# Shaping a nanobody against an OmpA family protein

Our target is an OmpA family protein from Pseudenhygromyxa sp. WMMC2535, or possibly one domain of it: MQVTAVVVDAGIIEACGIQSNNAYFDYDSAKLDPATRALLSEIADCFDDGPLAGEGLELIGHADPRGSDEYNLELGESRAQSVARVLIANGMSPTHVEVESQGEALAHEDPERWPEDRRVDVRLGS

And here is the nanobody we start from: QVQLVESGGGLVQPGGSLRLSCVDSRSSKGIYAKNWYRQAPGKERELVAALVTGDLTKYADSVKGRFTISRDNAKNTVYLQMRDLKPEDTAVYYCNLLLIGRRADNPWGQGTQVTVSS

Folding the sequences together gives this model.
């Protein structure tokens, strides 16, 4: 199985020189594994005093379609907040991190693709 | 109407203490972070302390060990306990909430003056 817990925008990957691997959240989880936390530490360093210093980033949480819309909005929020906490703990200012949730709004109908829906997108902020 | 109301500022001697309060009259949902900023005359506004969801706190280097941010969710209030105040802490202090969601205007208070003078 392939898992994507954090999907990082290509611009960030290139600017920060990151070799990212994807991991997915479990169905009802916002926990981050150690490899994902290490990736986020590299991103935070890049935005704190590296090539993207002073830039902001946006975190968008997602969920697969099981459960209510409201529950999945909150789950997406929780996932994005978990990513934000790691970034901030590693040096980013809270004001440079925007948190958003799409819940299940962009979820796939095919259950075999639901692991891809359990993710946080990391994008350059506006 | 004003959503965030700061209070607790005033004139204090160096080494003194103050506790600032910020009340959210709308009981906002989806608060990701609760922040205190300050702006001294002729200076840019700076982040002083942040309380991020999951109770992660961050402080500006200039206030670490002297200031403590905290909350009382039942009262929709965030606090800034300031100890060992110095003249360079003189500023208008503002609270701010960061809300989850693109394009949301994050609310700001009108500020409360803190003056540290001998």

Residues are numbered sequentially along each chain, rather than by an antibody scheme. Keep in mind that every structure and every effect on binding here comes from a prediction model, with nothing measured at the bench.

Let's look at the site. The target offers a helix carrying E77, Q81, R85 and I88, then a short helical turn at P94 and T95, then a strand that includes V99 and E100.

The nanobody meets it with its three binding loops, the CDRs. In CDR1, Y32 lies against target Q81 and V99. In CDR2, V52 meets target I88 and P94, T53 meets Q81, and L56 and K58 gather around I88. In CDR3, L98 covers the turn, I100 reaches between helix and strand, and G101 makes a backbone-to-backbone hydrogen bond with target V99.

Each variant is built on the best design so far, the incumbent, and compared with it.

## 1. G54Q

We begin in CDR2 with G54Q, which is predicted to bind worse. G54 only grazes target R85, and with glutamine there the model cannot place the nanobody confidently. So faint a contact explains little, though the loop may need glycine's small size or backbone freedom. We keep G54.

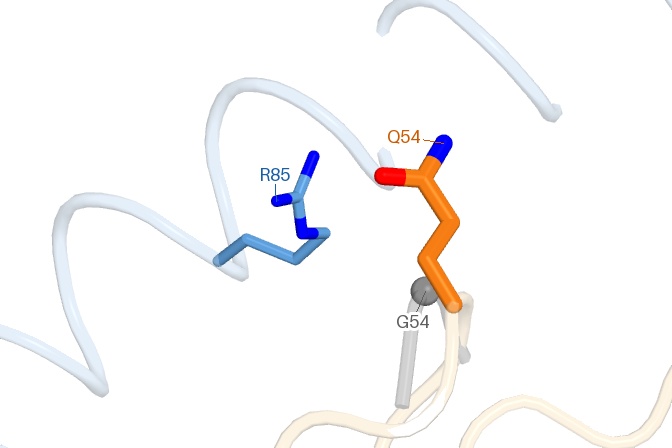
G54Q laid onto the incumbent's pose near target R85, with the old side chain gray, the new one orange and target residues blue. Throughout, dashed lines are the polar contacts of just the one model drawn; a bond that most other predictions lack is treated as absent in the text.

## 2. T53D

Next door, T53D comes out behind in the prediction. The threonine rests against target Q81, while the aspartate variant has no reliable placement. Perhaps a charged group is too costly to strip of water here. T53 stays.

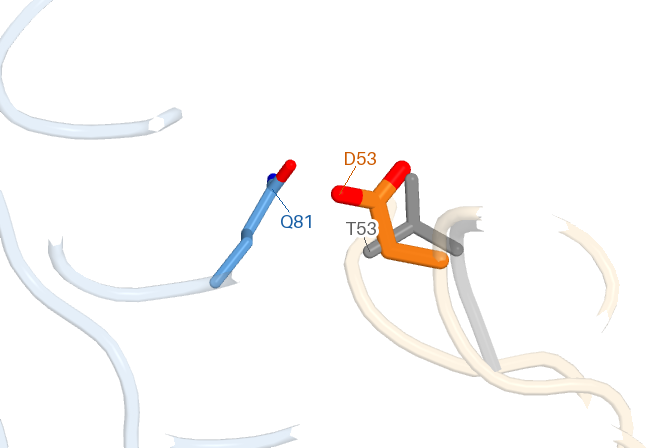
T53D laid onto the incumbent's pose, beside target Q81.

## 3. V52L and L98H

Now take V52L in CDR2 with L98H in CDR3. The pair is predicted to bind worse and is dropped. V52 touches target I88 and P94, and L98 touches P94 and T95; after the change, the docking is uncertain. Leucine might crowd this largely nonpolar patch, or histidine might be too polar for it, but we cannot separate the two.

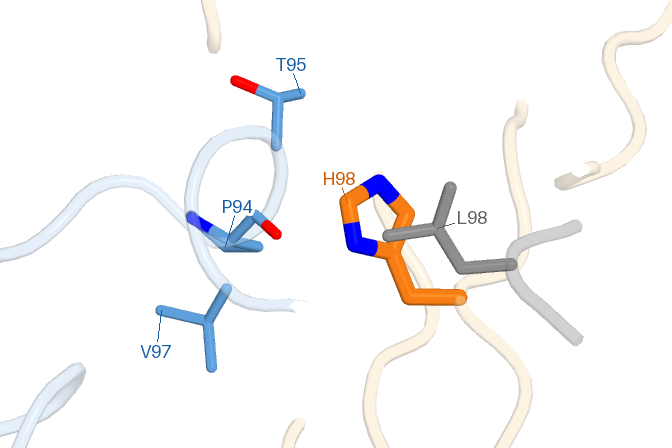
L98H with target P94, T95 and V97.

## 4. I100N

With I100N in CDR3, the prediction puts the variant behind. Isoleucine lies across target E77, V99 and E100, and asparagine yields no trustworthy complex. A small amide is plausibly a poor partner for valine and the carbon stems of the glutamates. We retain I100.

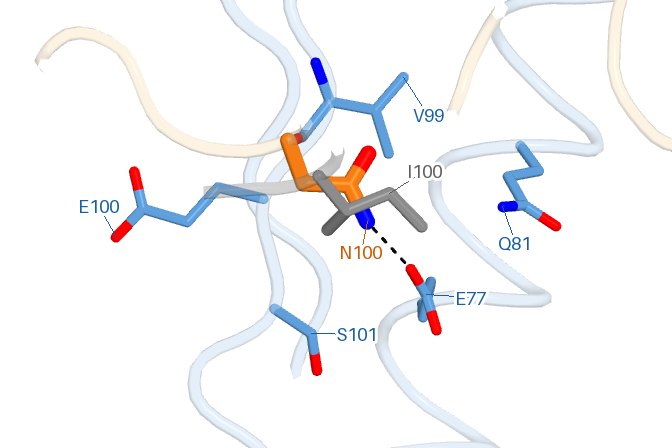
I100N among target E77, Q81, V99, E100 and S101.

## 5. L56T

Back in CDR2, L56T is predicted to bind worse. Leucine leans on target R85 and I88. The shorter, more polar threonine may cover less of that surface, although the modelled complex is too uncertain to show it. The incumbent stands.

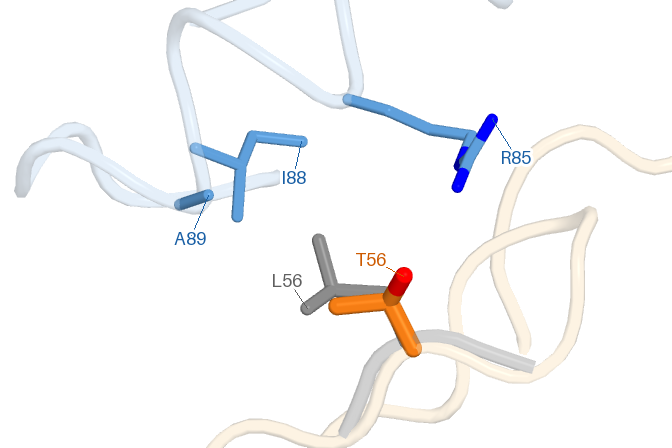
L56T laid onto the incumbent's pose, near target R85, I88 and A89.

## 6. I100L

What about I100L in CDR3? It comes out behind in the prediction and is set aside. Where isoleucine fits against target E77, V99 and E100, leucine gives no dependable arrangement. These side chains are the same size but branch at different carbons, which suggests that shape matters here as well as hydrophobicity.

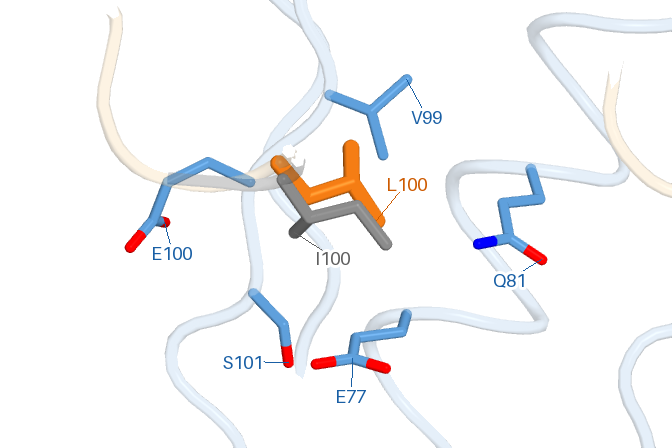
I100L laid onto the incumbent's pose, with target E77, V99 and E100 among its neighbors.

## 7. T53I

T53I, in CDR2, is predicted to bind worse, so the starting design remains the incumbent. Isoleucine keeps threonine's branching but removes its hydroxyl from the vicinity of target Q81, and the model finds no convincing fit. Since aspartate also loses, a small, neutral, polar residue may suit this spot.

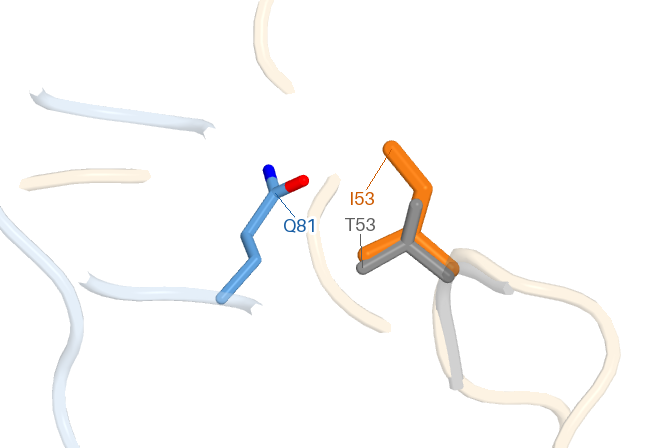
T53I laid onto the incumbent's pose, beside target Q81.

## 8. L56T and K58W

Here we combine L56T and K58W in CDR2, and the variant comes out ahead in the prediction. K58 lay against target I88 and hydrogen-bonded to its backbone. W58 still touches I88, but also spreads over S93 and P94 and hydrogen-bonds to the backbone of G91. T56 meets target A89 in place of R85 and I88. Elsewhere, framework L47 gains contact with target P94 and T95, and binder T53 gains a hydrogen bond to R85.

Remember that L56T alone loses. Adding tryptophan makes the difference, probably because its ring supplies both a broad surface and a hydrogen-bond donor. Whether T56 helps alongside it is untested. Both mutations pass into the new incumbent.

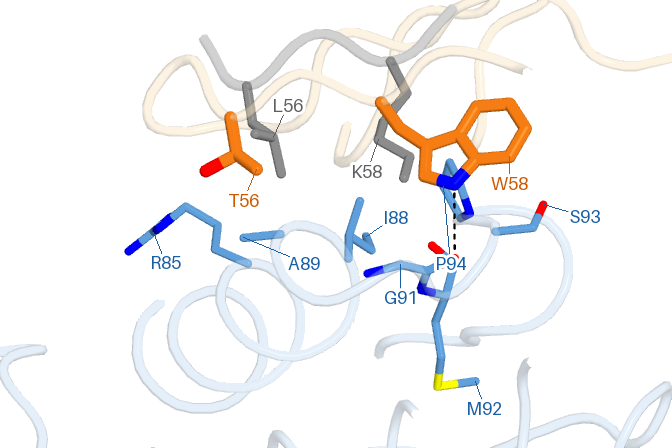
K58W and L56T with target R85, I88, A89 and the stretch from G91 to P94.

## 9. I31N and Y32V

We move to CDR1 for I31N with Y32V, a pair predicted to bind far worse. In the incumbent, I31 just brushes target Q81, while Y32 now sits against A84, I88, V97 and V99. The variant cannot be docked with confidence. Losing a ring from that hydrophobic patch is a tempting explanation, but either mutation could be responsible. Neither is kept.

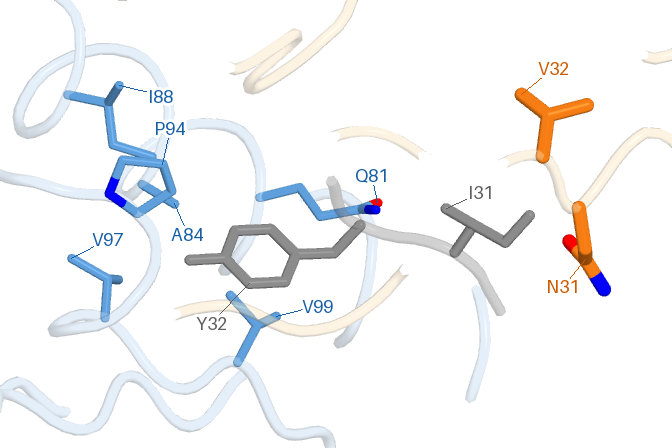
Y32V and I31N laid onto the incumbent's pose, facing target Q81, A84, I88, P94, V97 and V99.

## 10. I31S

On its own, I31S in CDR1 comes out far behind in the prediction, with no settled binding geometry. The marginal contact between I31 and target Q81 does not explain so large a loss. Isoleucine may instead support the loop's own shape, and it stays.

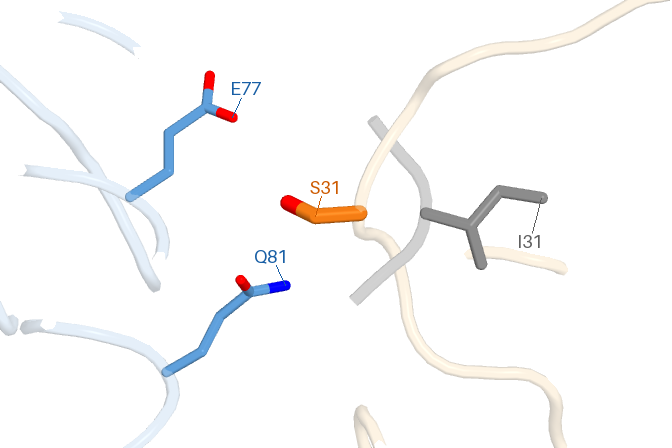
I31S laid onto the incumbent's pose, near target E77 and Q81.

## 11. W58V

The CDR2 mutation W58V is predicted to bind far worse, and the nanobody's position becomes doubtful. Valine is probably too short to span target I88, S93 and P94, and its side chain cannot hydrogen-bond to G91. That supports our reading of the tryptophan, which we keep.

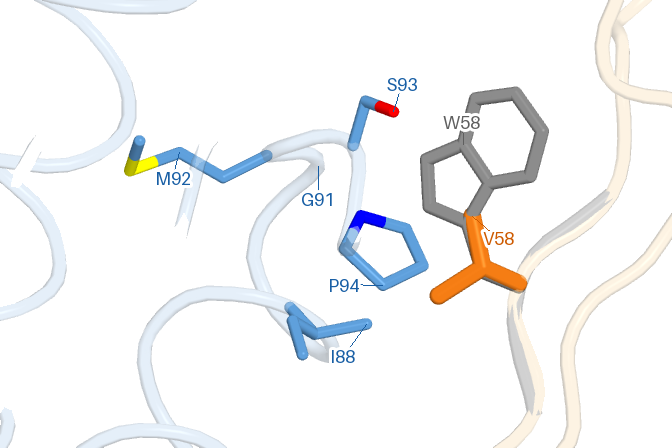
W58V laid onto the incumbent's pose, with target I88, G91, M92, S93 and P94.

## 12. Y32V and N35Q

Pair Y32V with N35Q, both in CDR1, and the prediction leaves the variant far behind. Y32 covers target A84, I88, V97 and V99, whereas N35 scarcely reaches T95. No credible complex emerges to compare with. Both variants containing V32 lose heavily, which casts suspicion on it, but it is never tested alone. The incumbent is unchanged.

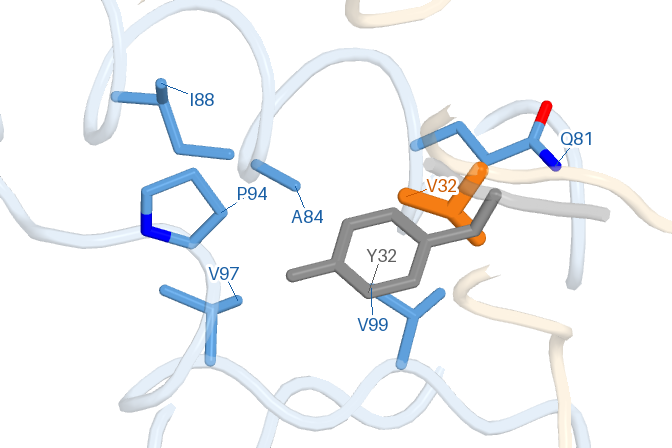
Y32V with target Q81, A84, I88, P94, V97 and V99.

## 13. Y32W

At the same CDR1 position, Y32W is predicted to bind better. Tryptophan preserves tyrosine's contacts with target A84, I88, V97 and V99, and adds Q81 and P94. The larger ring appears to fill the hydrophobic space between helix and strand more completely. This is a single mutation, so the credit is clear, and W32 joins the incumbent.

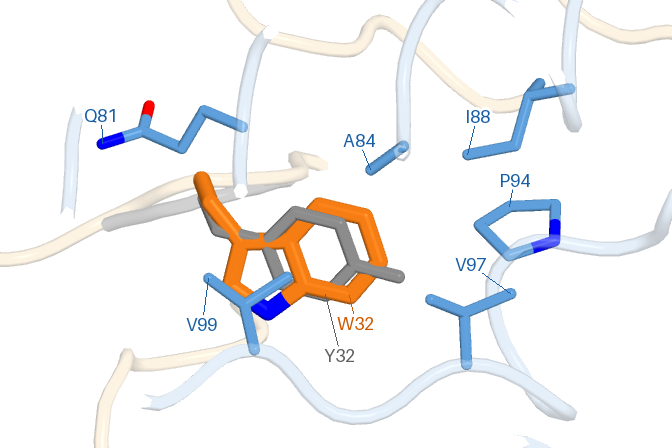
Y32W with target Q81, A84, I88, P94, V97 and V99.

## 14. A50G

Next is A50G in CDR2, which comes out ahead in the prediction. Alanine touches target P94, while glycine makes no consistent contact with the target, so the contacts do not explain the gain. Removing the methyl might let neighboring side chains settle, but that is conjecture. We carry G50 forward.

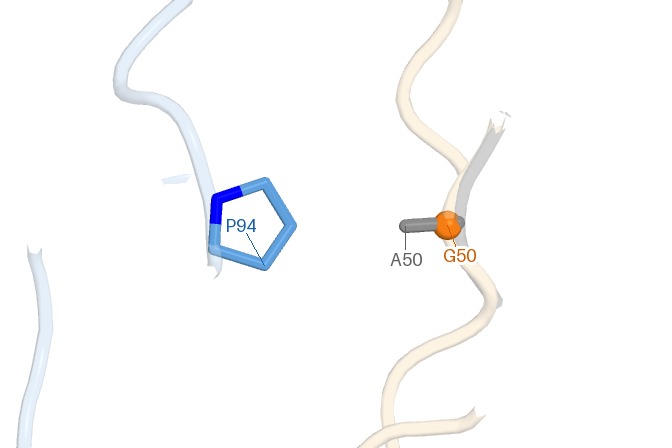
A50G beside target P94.

## 15. T53W and I100K

Together, T53W in CDR2 and I100K in CDR3 are predicted to bind far worse. By now T53 hydrogen-bonds to target Q81 and R85, with its backbone also bonding to R85, and I100 rests on E77 and V99. The model gives the variant no secure placement. Tryptophan could disrupt the polar network, and lysine could put a charge against V99. We cannot apportion the loss, and both are discarded.

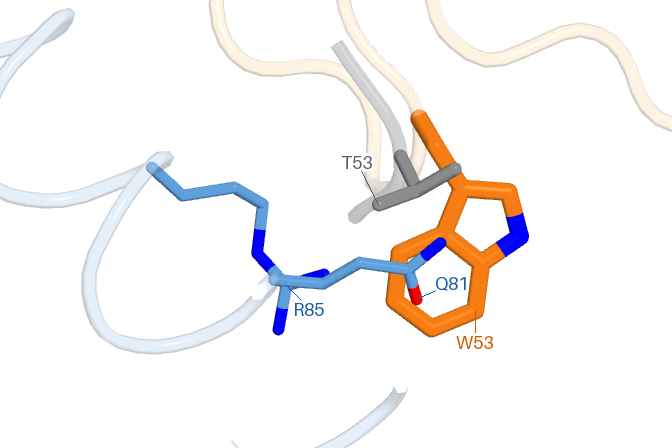
T53W with target Q81 and R85.

## 16. G54A and I100N

G54A in CDR2 with I100N in CDR3 comes out far behind in the prediction. A54 now presses against target R85, which glycine hardly reached. N100 touches target E77 and hydrogen-bonds to it, but gives up V99.

The rest of the interface shifts too. Binder V52 gains target P94, L98 gains T95, and W58 hydrogen-bonds to the backbone of M92. Meanwhile binder W32 loses P94, and T53 loses its hydrogen bond to Q81.

Notice that new contacts need not add up to a better design. Lost hydrophobic contact with V99 would fit the earlier result for I100N alone, though G54A may contribute. We keep neither.

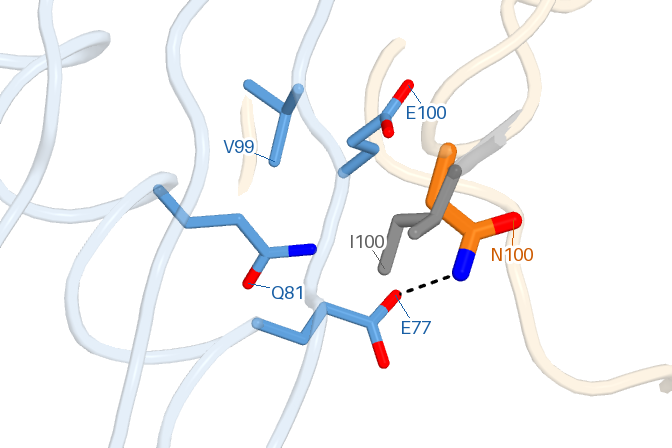
I100N with target E77, Q81, V99 and E100.

## What this target wants from a binder

The best design is variant 14, which carries Y32W, A50G, L56T and K58W and is predicted to bind far better than the start, with a confidently modelled interface: QVQLVESGGGLVQPGGSLRLSCVDSRSSKGIWAKNWYRQAPGKERELVAGLVTGDTTWYADSVKGRFTISRDNAKNTVYLQMRDLKPEDTAVYYCNLLLIGRRADNPWGQGTQVTVSS

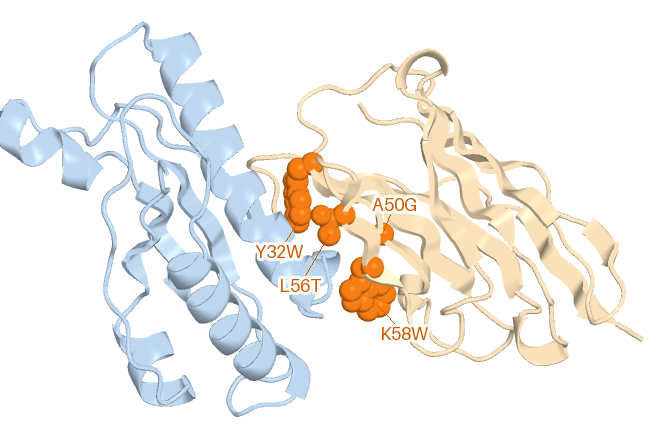
The whole final complex, with the target pale blue, the binder pale orange and side chains that differ from the start as orange spheres.

So what should you take away? The predictions favor broad aromatic side chains around target I88 and P94. Binder W32 bridges helix and strand, while W58 covers the connecting loop and hydrogen-bonds to its backbone. Binder V52, L98 and framework Y37 and L47 complete the cover over target I88, P94 and T95.

Along the helix, they favor a small, neutral hydrogen-bonding residue, T53, facing target Q81 and R85. Along the strand, they favor isoleucine at binder position 100, against target V99. Beside it, binder G101 supplies a backbone hydrogen bond and R103 rests on target E98, though neither is varied. They also prefer binder I31, G50 and G54, for reasons the contacts leave open, while T56 has support only in company with W58.

As for what to avoid, the predictions argue against shrinking W58, and less conclusively the ring at 32. They disfavor charge or bulk at 53 and enlarging G54. And at 100, they prefer isoleucine's fit to both a polar amide and a substitute as close as leucine.